Q: How does this 75-residue minibinder sit on its target, the GGDEF domain of a membrane protein–ribosomal bL9 fusion from Aster yellows witches'-broom phytoplasma?

Target: KTLAIAMIAFDNLAESLIRYDLSEQSQIQGEYLSALSDYIEPYESYLKQLIDDRFLLLLNRQNLDKMLENKFSILDTIRNISHKYQLKVTLSMGIACWNLSYEKLATYSQNAIELAQKRGGDQVVVNIE

Starting design: SRRRYSRKALKATIEQYKELKENSKKLDPNDPDVVEFQRIADALEAAKNANQWGGLEAKMDRAVDLFWDVLLKQS

Structure prediction before any mutation:
């Protein structure tokens, strides 16, 4: 068993963009999305966009280990974009992996992302049991 | 901002869907979303085996939506 599921969310993105016109909102949102997509590209993993600036990422164990080793550097990349626009947008992740039954992977990844956001965002919670 | 996936990424993801399909047998077998997910996972495997890589992203998107929705409804 090598499967992990990551739930990913941009914290405060929709709220932060309200003050921009629609063209600027689209451009700024695109920069955030491109940064995330570029980070995932070398892992050859499936990134699915969901509702409300959330994403589902299917990972294998090897790629999760690499993300752990680089301390989820995408969070720093997102912070840097946010400094550029003087926004308080961050990234949160909730990850569940192979020590759980497959029917629990989705629920536990959802619980992990909710905990990350409840704690103030800008963090990764990993459920490895 | 549409992302294209390499064949390596598509192949790896199809193997993950195969694993998910086998475990989805532990879910409600009469749920039409579970049945449809399993059907799409089989179609993705067949396309991979036939070396037919065109247009698979839409099937992958639908398959993961079905699987995710089923799991969240059962939480």

A: The structures and binding outcomes here are all predictions, with no measurements behind them. The binder's first helix lies across target Glu44, Tyr46, Leu58, Leu3 and Tyr102. Its third helix pairs Asp61 and Asp65 with target Lys48 and sets Trp68 against target Ile5, Met7, Leu56 and Ala106. This is the initial working design, against which variants are judged until one replaces it.

Q: Is predicted binding stronger or weaker for R3P/Q16F?

A: Slightly weaker, so it is set aside. Binder Pro3, in the opening loop, rests on target Leu47. Binder Phe16 still meets target Leu3 and Leu58 but lacks glutamine's hydrogen bond to the Leu59 backbone. Binder Asp65 also loses its salt bridge, and either loss may contribute.

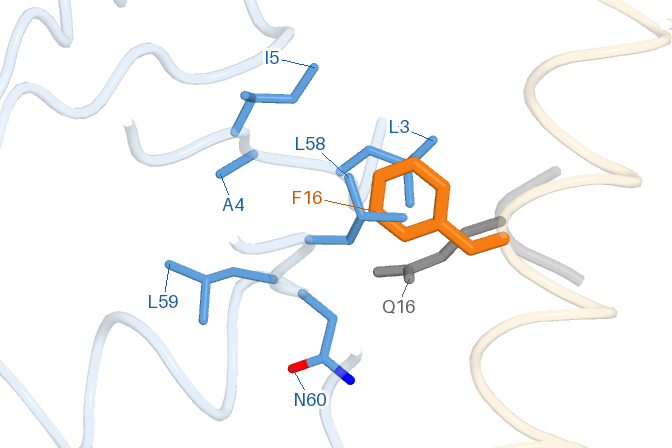
Q16F near target Leu3, Leu58 and Leu59, with the old side chain gray, the new one orange and target residues blue. Each close-up shows one of several predicted models, with close polar atoms joined by dashes; some don't hold up in repeat predictions, and the text doesn't count them.

Q: What would you expect from R3H/A9K?

A: Expect roughly unchanged binding, so the working design stays. Binder His3 loses arginine's marginal contacts. Binder Lys9 reaches beyond target Glu44 to Ser45 and forms a salt bridge with Glu41, perhaps offset by binder Asp61 losing its own.

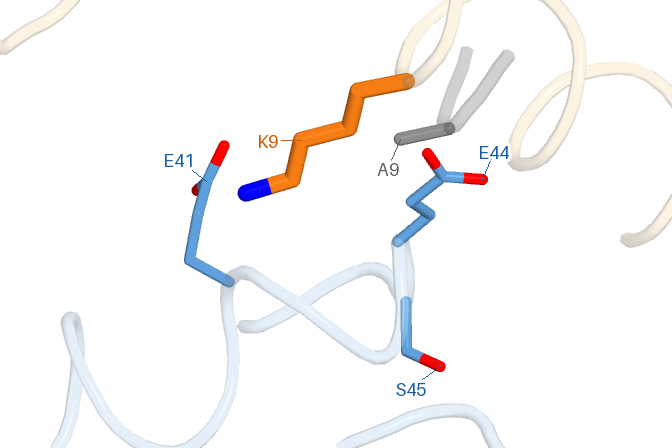
A9K beside target Glu41, Glu44 and Ser45.

Q: Is R3P/V64A likely to gain or lose affinity?

A: Likely neither; predicted affinity holds, and the pair is not kept. Binder Ala64 touches target Tyr46 and Lys48 as valine does, while binder Pro3 finds no lasting partner. Neighboring loop arginines gain contacts, but binder Asp61 loses its salt bridge.

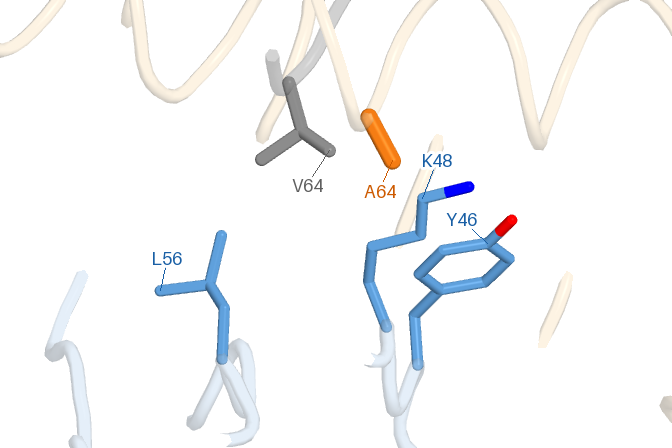
V64A beside target Tyr46 and Lys48.

Q: Does S6H/A9Y weaken binding?

A: Yes, greatly, in the prediction. The binder cannot be placed reliably, leaving no new contacts to interpret. In the working design, Ser6 grazes target Glu44 and Ala9 sits against it. Two rings might crowd that spot, though neither is tested alone.

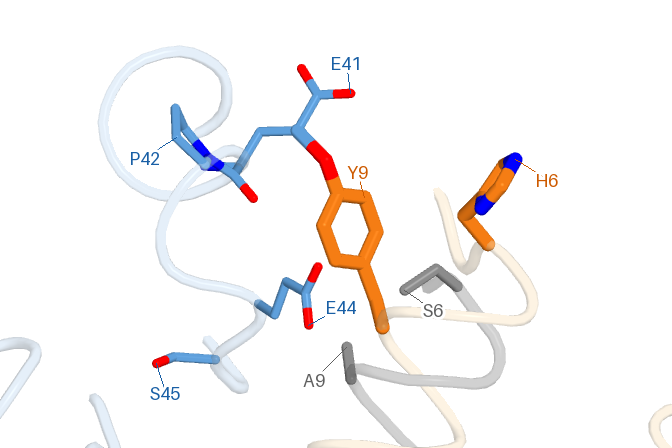
S6H/A9Y near target Glu41, Glu44 and Ser45.

Q: Would you classify T13L/W68H as affinity-enhancing, affinity-reducing or neutral?

A: Strongly affinity-reducing, as computed, with no dependable bound arrangement. Histidine is smaller and more polar than binder Trp68 and plausibly covers the target's hydrophobic patch poorly. Replacing binder Thr13, which lies against target Tyr46, could also hurt.

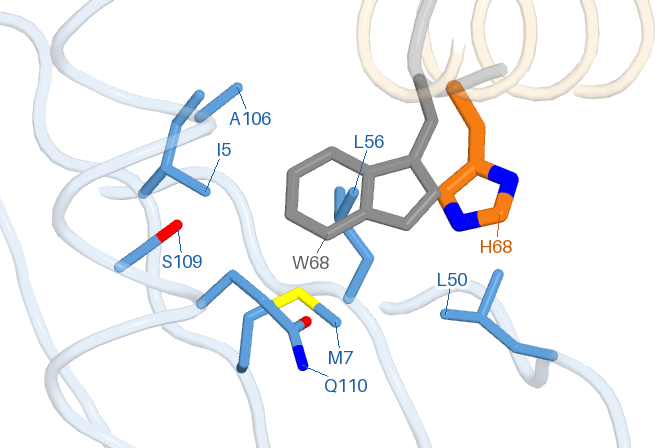
W68H among target Ile5, Met7, Leu56 and Ala106.

Q: Stronger or weaker for N23E/E57D?

A: Slightly weaker, by prediction. Binder Glu23 keeps asparagine's contact with target Tyr102, while the shorter Asp57 in the third helix loses a faint touch on target Tyr46. Binder Lys26 comes near target Lys1, possibly adding repulsion.

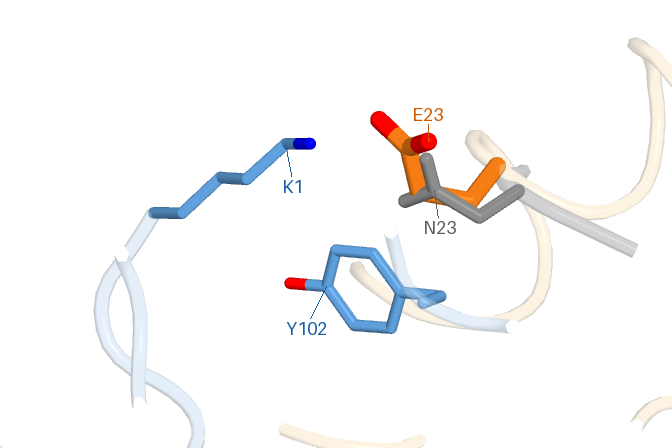
N23E near target Lys1 and Tyr102.

Q: What should I expect with A9K/N23L?

A: Expect much weaker binding, with no trustworthy placement. Binder Lys9 is tolerated alongside R3H, so suspicion falls on leucine replacing binder Asn23 beside target Tyr102, or on the combination.

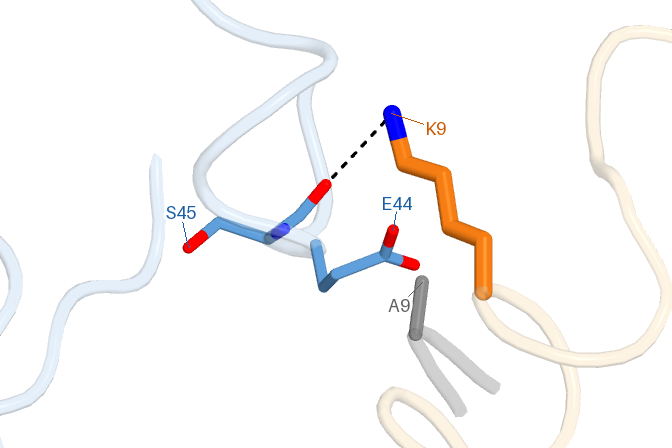
A9K beside target Glu44 and Ser45.

Q: Would S6N/E19I gain or lose affinity?

A: Probably neither, as modelled, so the starting sequence remains the working design. Binder Asn6 only brushes target Glu41. Binder Ile19 stays against target Tyr102 without glutamate's hydrogen bond, suggesting that bond is dispensable, although new contacts from binder Arg2 may compensate.

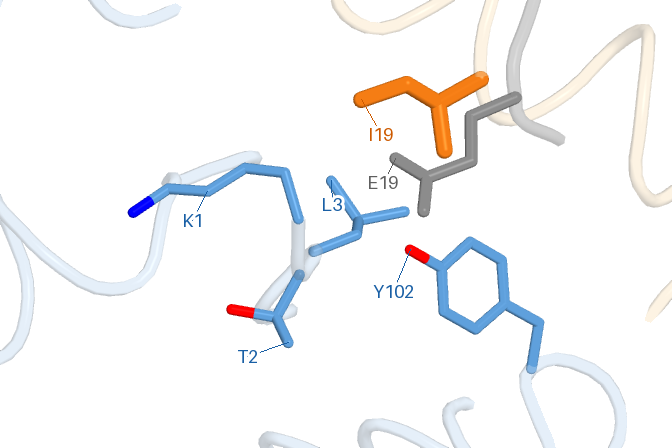
E19I near target Leu3 and Tyr102.

Q: Does E19D/E57D weaken binding?

A: Yes, it is predicted to. Binder Asp19 keeps the hydrogen bond to target Tyr102 but no longer lies against it, and binder Asp57 has no stable contact. Shorter reach may matter, as may the lost salt bridge from binder Asp61 to target Lys48.

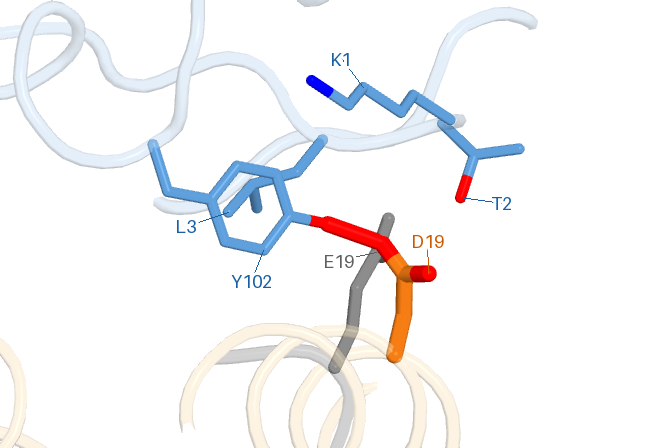
E19D near target Lys1 and Tyr102.

Q: How would you classify Q16F/Q74L?

A: Strongly affinity-enhancing in the prediction, and it becomes the working design. Binder Phe16 trades glutamine's hydrogen bond for packing across target Lys1, Leu3, Leu59 and Asn60. In the third helix, Leu74 reaches target Glu103, where glutamine has no regular partner. Binder Lys26 gains a salt bridge to that glutamate, and binder Phe67 meets target Leu3. Broader packing may explain the gain, but Q16F fares slightly worse with R3P, so the credit belongs to the pair.

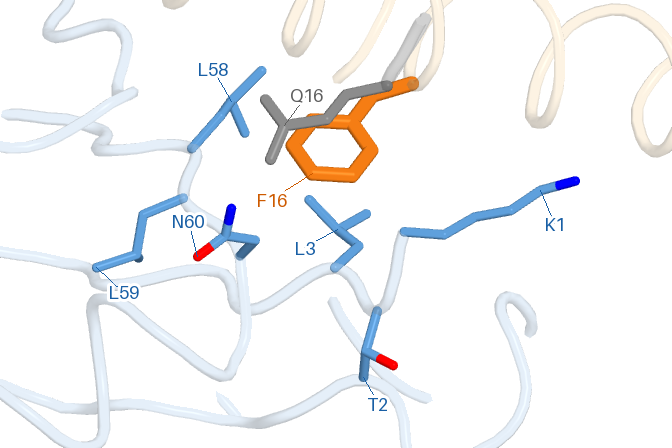
Q16F among target Lys1, Leu3, Leu59 and Asn60.

Q: On that background, is R3L/E19H stronger or weaker?

A: Much weaker, as computed. Binder Leu3 loses arginine's contact with target Glu41. Binder His19 meets target Leu3 and Trp98, giving up glutamate's salt bridge to Lys1 and hydrogen bond to Tyr102. The binder shifts and its Tyr5 leaves target Tyr46 and Leu47, so the damage seems to spread.

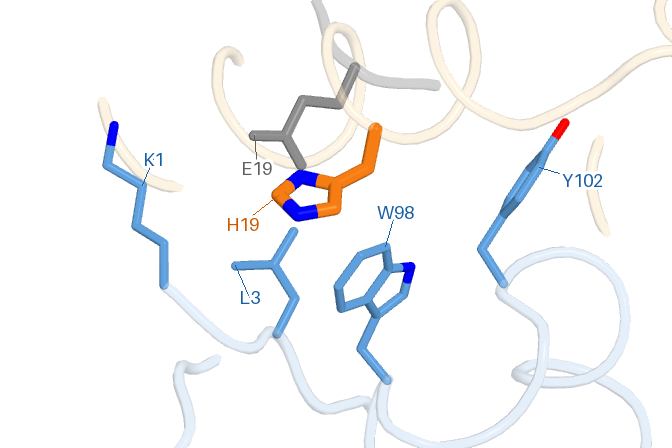
E19H near target Lys1, Leu3, Trp98 and Tyr102.

Q: What would you expect from Y5F/S75E?

A: Expect about the same binding, so neither is carried forward. Binder Phe5 stays on target Tyr46 but loses the hydrogen bond to Leu47. At the binder's end, Glu75 replaces serine's bond to the target Glu103 backbone with bonds along Lys104 to Thr107. Lost packing on target Leu58 may help cancel that gain.

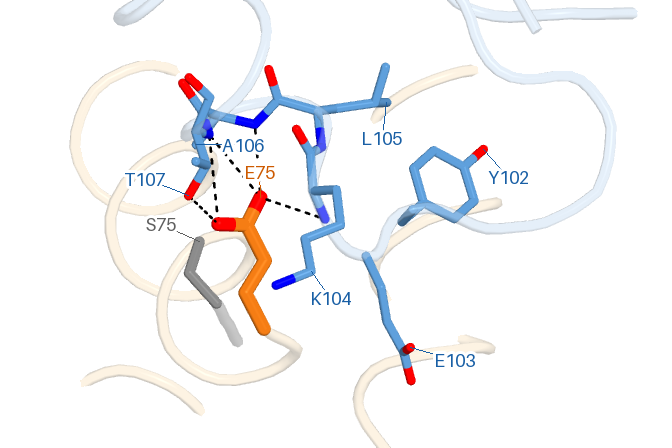
S75E beside target Glu103 through Thr107.

Q: Is E19D/N23E likely to gain or lose affinity?

A: It is predicted to gain, and both substitutions join the working design. The contacts do not explain why. Binder Asp19 loses the bonds to target Lys1 and Tyr102, while binder Glu23 stays on Tyr102 but approaches the like-charged target Glu103. Each substitution fares worse with E57D on the starting design, so the partner or background apparently matters.

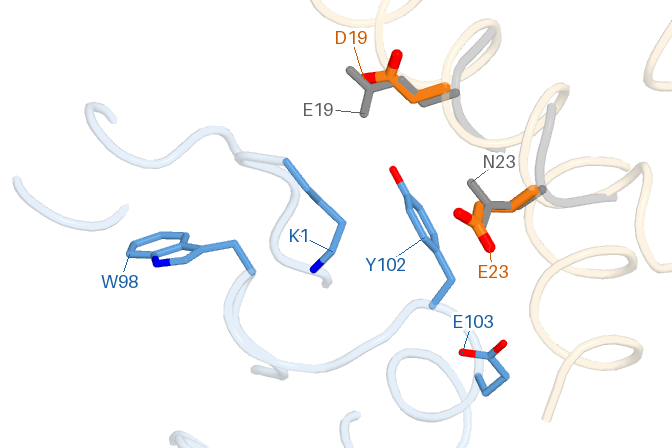
E19D/N23E near target Lys1, Tyr102 and Glu103.

Q: Does V64A/D65E weaken binding?

A: No, it strengthens predicted binding, and both are kept. Binder Ala64 retains target Tyr46 and Lys48, while binder Glu65 leans against Lys48 in place of aspartate's salt bridge. Binder Trp68 adds target Leu50, perhaps because the helix settles differently. V64A is neutral with R3P, so alanine cannot be credited alone.

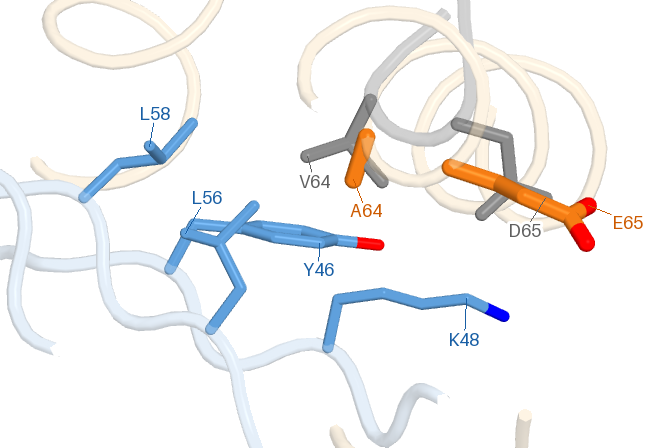
V64A/D65E beside target Tyr46 and Lys48.

Q: Is A9T/T13M enhancing, reducing or neutral?

A: Probably affinity-reducing, though the prediction is uncertain, and the working design stays. Binder Thr9 keeps alanine's contact with target Glu44, and binder Met13 extends from target Tyr46 to Ser45 and Leu58. Binder Leu71 loses target Ile5, but the contacts offer no clear explanation.

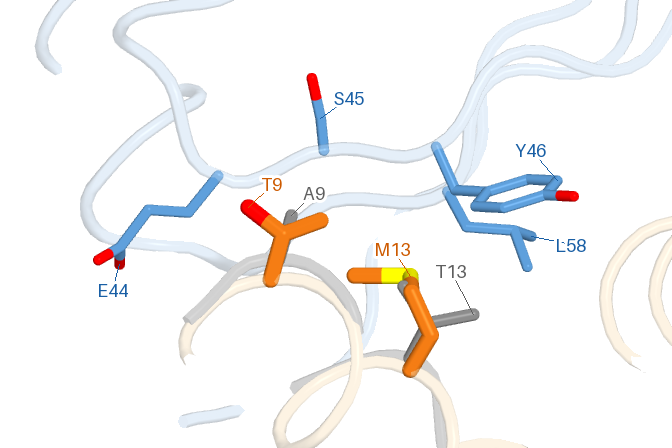
A9T/T13M near target Glu44, Ser45, Tyr46 and Leu58.

Q: Which design comes out best overall?

A: The one carrying Q16F/E19D/N23E/V64A/D65E/Q74L, with a confidently modelled interface and far better predicted binding than the start.

Final design: SRRRYSRKALKATIEFYKDLKEESKKLDPNDPDVVEFQRIADALEAAKNANQWGGLEAKMDRAAELFWDVLLKLS

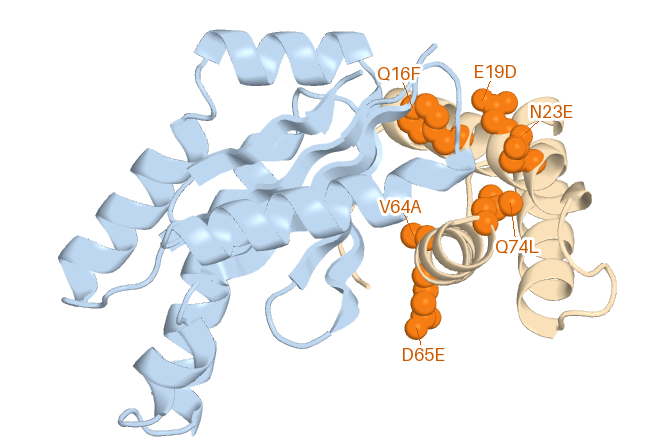
The final complex, with the target pale blue, the binder pale orange and side chains that differ from the start as orange spheres.

Q: What does this target want from a binder?

A: The predictions favor aromatic and aliphatic cover for its hydrophobic face. Binder Phe16 and Phe67 share target Leu3 and Leu58, binder Trp68 spans target Met7, Leu50, Leu56 and Ala106, and binder Leu71 meets target Ile5. Around target Tyr46, the best design keeps Tyr5, Thr13, Met60 and a small Ala64. It offers acidic Asp61 and Glu65 to target Lys48, and Lys26 to target Glu103.

The favored substitutions come in pairs: Phe16 with Leu74, Asp19 with Glu23, and Ala64 with Glu65. The predictions most disfavor rings at binder positions 6 and 9 together, Leu13 with His68, Lys9 with Leu23, and Leu3 with His19. Extra hydrogen bonds or salt bridges do not reliably help, so each substitution needs judging in the sequence that will carry it.